The target was the bacterial toxin RelE: MAKYHVAFLSSAEKELKKLPAQLIARIVPHLENLASNPRPSGCKKLRGGDGEWRIRVGDWRVVYTIDDGKSLVEVTRIRHRSEVYHP

The starting binder was this nanobody, numbered sequentially along its chain: QVQLQESGGGLVQPGGSLRLSCAASGGLLFIATMSWVRQAPGEGREWVSSIRGIDGTTFYADSVKGRFTIARDNVKNTLYLLMDSLKSDDTAVYYCAKADGNGIRGGYDHWGQGTQVTVSS

Here is the predicted structure of the unmutated complex.
């Protein structure tokens, strides 16, 4: 019913551009789904007060914000779990 | 740097159909607004159709509405223009064009080389 515009911050665009095509193919359907359902099963609202949400796609995390008033989803980061280095 | 390459043009009779393709490398089409723009000999460039973002909202010039369909395969990173009911006025070089990479600005900052469509009676 509701359709959201899904936009990408410069940071998310840069991260996507670095990814291999096979991985892009896995992420794309989940990004398309956010336009129809910005709070899909398995999403998580992140702490921190920025209104950020996260979905998981395999080893990857898509971080985004939702503005229901503007029907806008804004993808802010694409992160791999391996970016959590062992200290 | 995105690179765009059009194909699928040719000679067709009035009332015929063609499908144009625009293959992209070096950048993702679904993060931008993608457009088809055409230029007839001796004329300025004319906007034909656009598809916005990964959500895929489409826009058409009045001169082609109902006859042309813009589409994009986000996984294959390829833009299409399905042209039906072609008329002599559709004769032009057709270009695939990309607006600014983050989808915020208007205007086209990357262009393909173009593919010729000729509708000949």

All structures and binding effects here were computed rather than measured, and may be mistaken.

## Candidate 1

The edit L28->I altered a CDR1 leucine resting against target L16 and I24. Compared with the starting design, predicted binding was weaker, so the start remained the working design. No reliable pose emerged, but isoleucine's branch near the backbone may have fitted poorly.

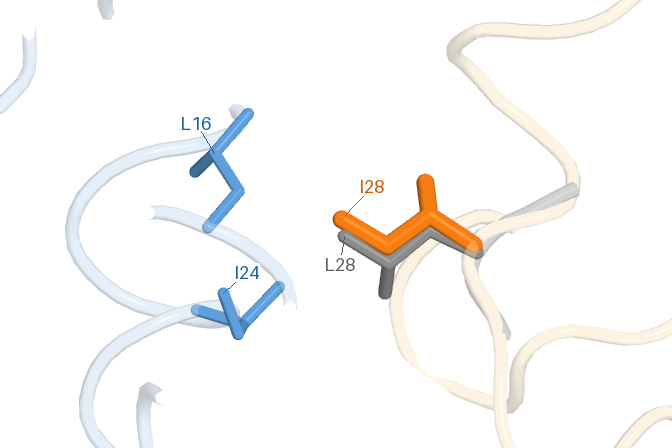
L28->I overlaid on the earlier pose, with the old side chain gray, the new one orange, and target L16 and I24 blue. Each close-up shows one of several predicted models, with close polar atoms joined by dashes; only those that persist from model to model count as bonds in the text.

## Candidate 2

T57->Q lengthened a CDR2 residue that only grazed target K3. With this edit, the binder was predicted to hold the target less firmly. Its placement was uncertain, and so faint an original contact did not explain the loss.

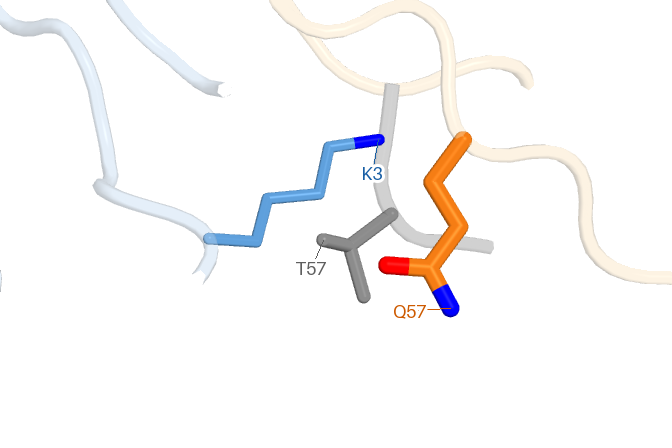
T57->Q beside target K3.

## Candidate 3

R52->S/I54->W changed two CDR2 residues: R52 lay against target H5, and I54 against target V6, F8, L31 and E32. The change hurt predicted binding. The new contacts were unresolved; serine may have been too short, or tryptophan too bulky.

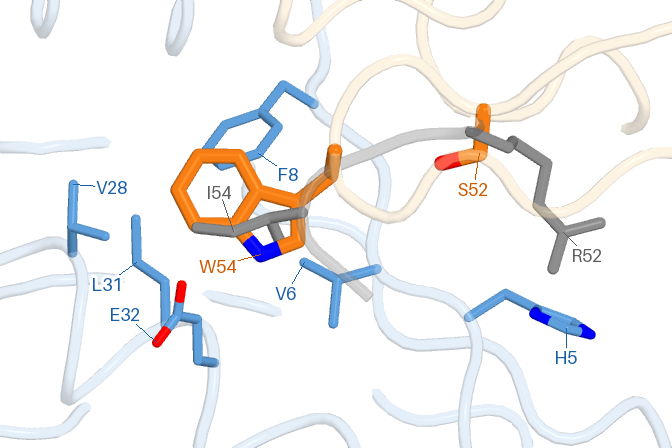
R52->S/I54->W with target H5, V6, F8, V28, L31 and E32.

## Candidate 4

L28->F/G56->V enlarged the leucine touching target L16 and I24 and a CDR2 glycine skimming target K3. Against the working design, predicted binding was about equivalent, and neither edit was kept. F28 retained the leucine's partners and added target K17, while V56 remained peripheral. Binder F30 traded target I24 for L16, suggesting packing that was rearranged without being improved.

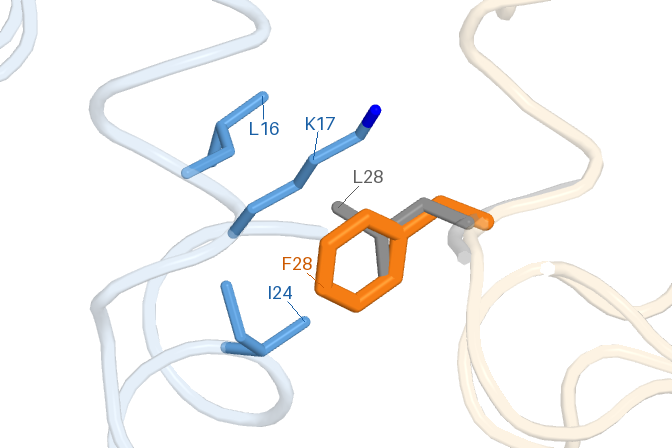
L28->F with target L16, K17 and I24.

## Candidate 5

I31->M/D55->S replaced a CDR1 isoleucine touching target F8 and E13, and a CDR2 aspartate hydrogen-bonded to target H5 and, through its own backbone, K3. With both edits, the modelled binder held the target less firmly. It had no dependable pose, and either methionine's flexibility or serine's short reach could have been responsible.

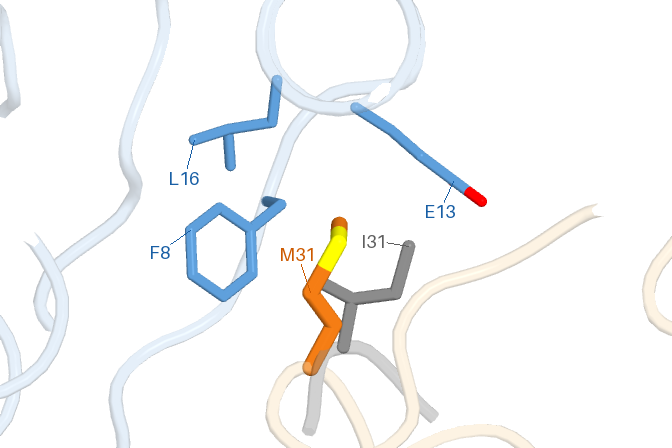
I31->M with target F8, E13 and L16.

## Candidate 6

In G53->A/N102->D, the CDR2 glycine had no steady partner, while the backbone of N102 in CDR3 hydrogen-bonded to target E13. The pair impaired computed binding. The complex was poorly defined, though aspartate might have repelled the similarly charged E13.

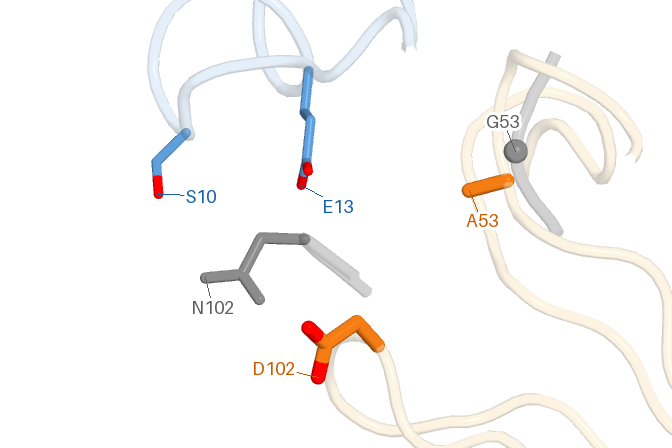
G53->A/N102->D overlaid on the earlier pose, with target S10 and E13.

## Candidate 7

R52->K/G103->R exchanged the arginine against target H5 and a CDR3 glycine without lasting contacts. Relative to the working design, predicted binding was weaker. No clear pose resulted. Lysine kept the charge but lacked arginine's flat end, which may suit a histidine ring; losing the flexible glycine could also have mattered.

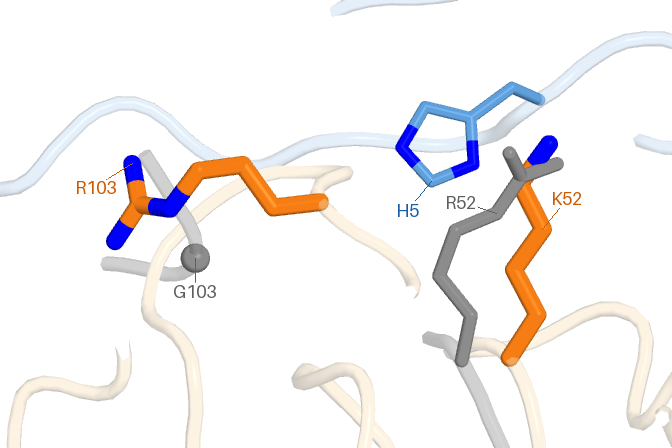
R52->K/G103->R with target H5.

## Candidate 8

R52->Y/N102->W put aromatic rings at positions that had contacted target H5 and E13, respectively. With them, the binder was expected to grip less firmly. Its position could not be established, so crowding by either ring was only a possible explanation.

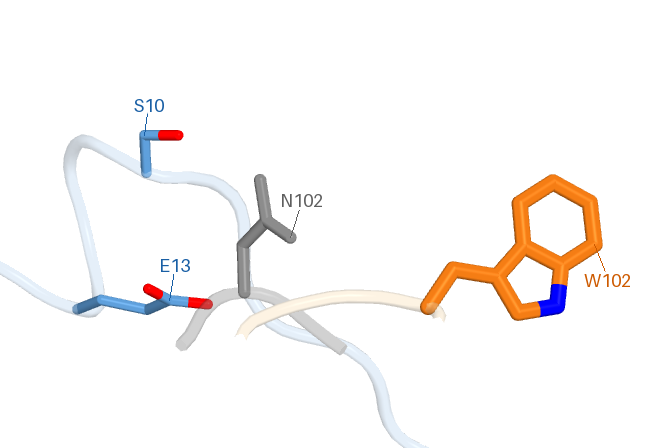
N102->W overlaid on the earlier pose, with target S10 and E13.

## Candidate 9

D55->N removed the charge from the residue bonded to target K3 and H5. The change was roughly neutral for predicted binding and was not retained. N55 merely brushed target Y4, H5, V6 and A35, and binder R52 lost its packing against H5. The contacts did not explain why these losses were tolerated.

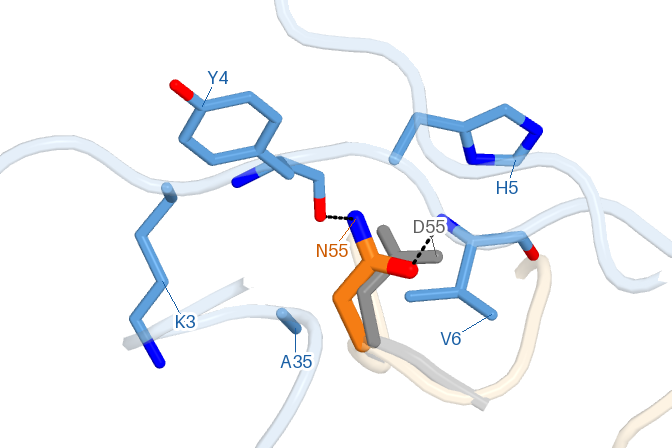
D55->N with target K3, Y4, H5, V6 and A35.

## Candidate 10

R52->W/N102->I made the binder's partners for target H5 and E13 hydrophobic. Versus the working design, computed binding was weaker. No trustworthy contacts were available, but tryptophan may have been a poor substitute for arginine, or isoleucine may have strained CDR3.

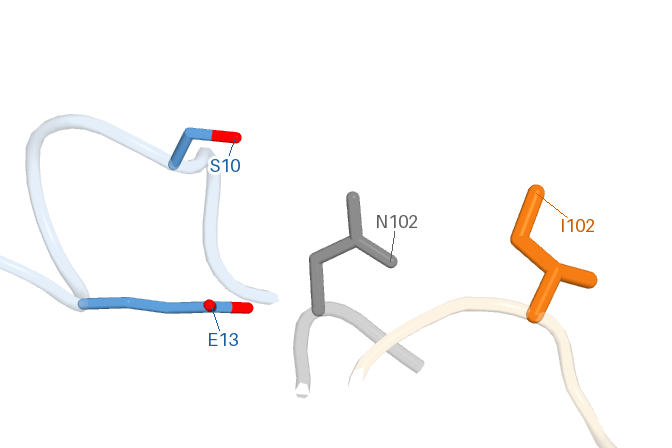
N102->I overlaid on the earlier pose, with target S10 and E13.

## Candidate 11

F30->I/D55->H replaced the CDR1 ring nestled among target F8, I24 and V28, along with the aspartate bonded to target K3 and H5. With this pair, the binder's predicted hold loosened. The pose was unsettled; isoleucine perhaps underfilled the hydrophobic patch, or histidine fitted awkwardly beside H5.

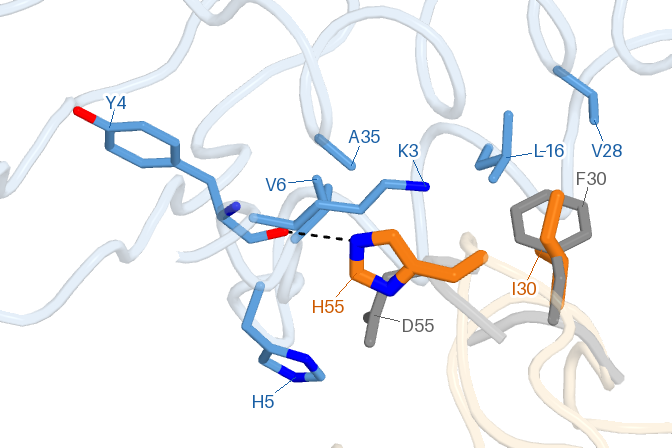
F30->I/D55->H with target residues including K3, H5, L16 and V28.

## Candidate 12

F30->V/R52->Y shrank the residue against target F8, I24 and V28 and replaced the arginine against target H5. The change hurt modelled binding. No convincing arrangement emerged. Losing the F30 ring was again a plausible cause, though inseparable from the accompanying edit.

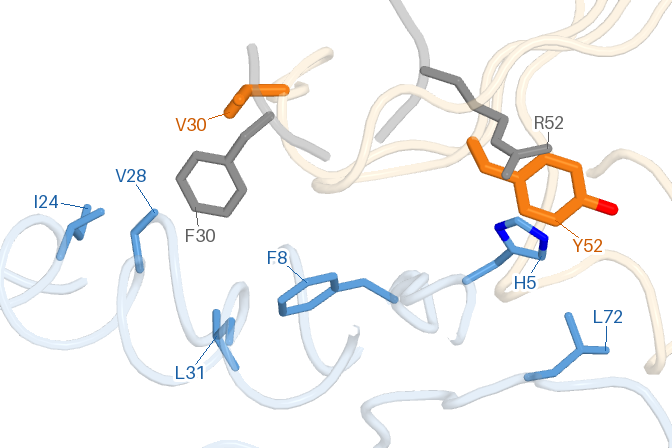
F30->V/R52->Y with target residues including H5, F8, I24 and V28.

## Candidate 13

I54->L moved a branch in the side chain touching target V6, F8, L31 and E32. Compared with the working design, predicted binding was weaker. The binder could not be placed reliably. Since both residues are hydrophobic and equal in size, shape probably mattered here.

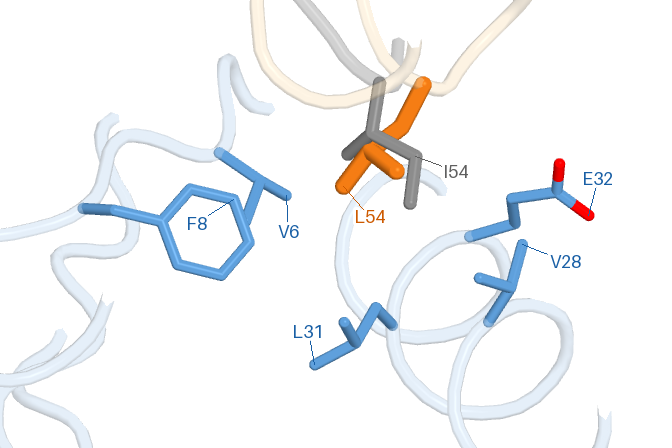
I54->L with target V6, F8, V28, L31 and E32.

## Candidate 14

I31->Y/G101->K enlarged the isoleucine against target F8 and E13 and a CDR3 glycine that just reached E13. With these edits, the binder was predicted to hold less firmly. Its contacts were uncertain, but tyrosine may have crowded F8, or lysine may have disturbed the loop.

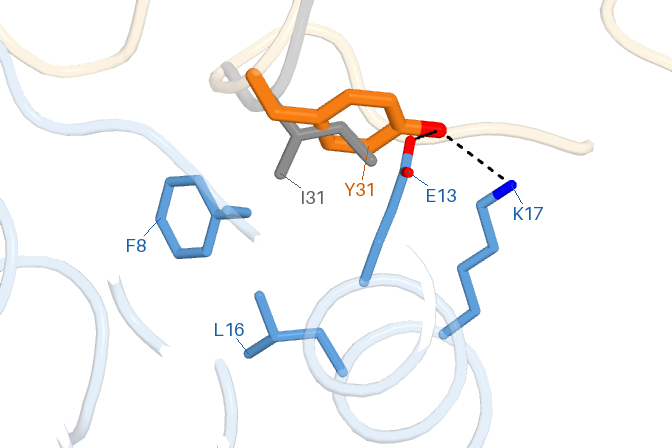
I31->Y with target F8, E13, L16 and K17.

## Candidate 15

D55->E added one carbon to the acidic residue bonded to target K3 and H5. The change helped predicted binding, and this candidate became the working design. E55 preserved the old contacts and added a hydrogen bond to the backbone of target V6. The extra length probably brought the carboxylate within reach of that strand's backbone.

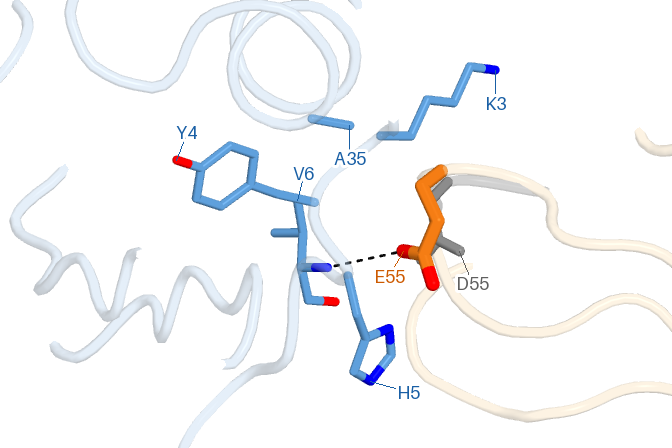
D55->E with target K3, Y4, H5, V6 and A35.

## Candidate 16

L28->V/G53->N shortened the leucine against target L16 and I24 and replaced a glycine that now grazed target H5. Against the working design carrying E55, predicted binding was weaker, and both edits were dropped.

Binder V28 kept L16 but lost I24. N53 packed against H5 and hydrogen-bonded to the backbone of target V6, while framework N74 gained contact with target V28. The lost packing may have outweighed these gains, or position 53 may have needed glycine's flexibility.

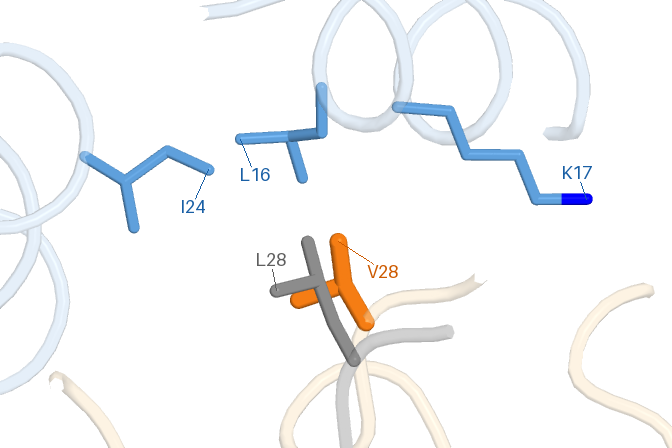
L28->V with target L16, K17 and I24.

## Candidate 17

L28->Y/A32->Y placed two tyrosines in CDR1, where the leucine had touched target L16 and I24 and the alanine had no stable partner. With both, the binder was predicted to hold the target more firmly, and they joined the working design.

Y28 kept the leucine's contacts, Y32 packed against target E13 and hydrogen-bonded to it, and binder I31 gained target L16. Tyrosine's reach and hydroxyl plausibly suited the glutamate, but neither edit was tested alone.

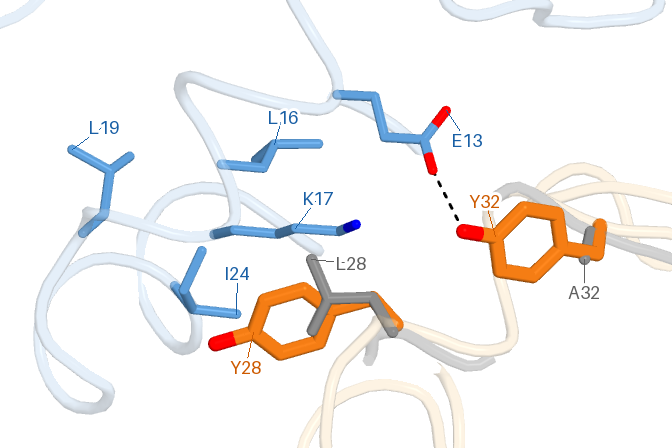
L28->Y/A32->Y with target E13, L16, K17, L19 and I24.

## The resulting design

The best design carried L28->Y/A32->Y/D55->E. Its predicted binding was far better than the start's, with moderate confidence in the modelled interface.

Its sequence was: QVQLQESGGGLVQPGGSLRLSCAASGGYLFIYTMSWVRQAPGEGREWVSSIRGIEGTTFYADSVKGRFTIARDNVKNTLYLLMDSLKSDDTAVYYCAKADGNGIRGGYDHWGQGTQVTVSS

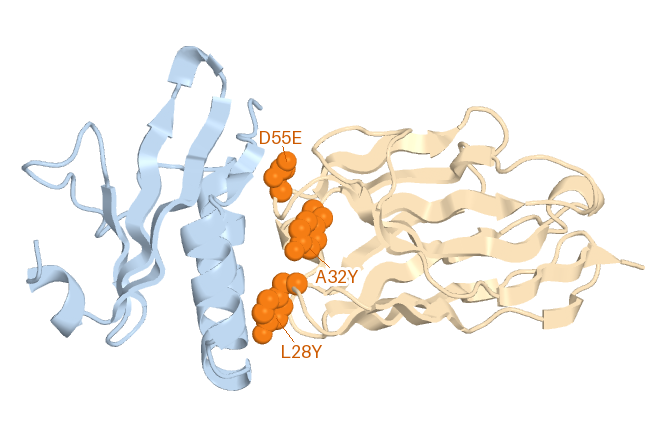
The whole final complex, with the target pale blue, the binder pale orange, and side chains differing from the start as orange spheres.

## What RelE wanted from a binder

The predictions favored hydrophobic cover over target F8, L16, I24 and V28, supplied by binder Y28, F30 and I31, with Y32 offering a hydrogen bond to target E13. Position 28 accommodated leucine or an aromatic ring, whereas candidates with isoleucine or valine there fared worse.

In CDR2, they favored R52 against target H5, isoleucine at 54 against target V6, L31 and E32, and glutamate at 55 for hydrogen bonds to target K3, H5 and V6. Framework N74 bonded to target E32 and V75 rested on target A25 and V28, though neither was varied.

The predictions argued against leucine at binder position 54 and glutamine at 57. Every candidate replacing binder F30, I31, R52, G53 or N102 also lost ground, but those edits always came in pairs, so the case for preserving each residue was less certain.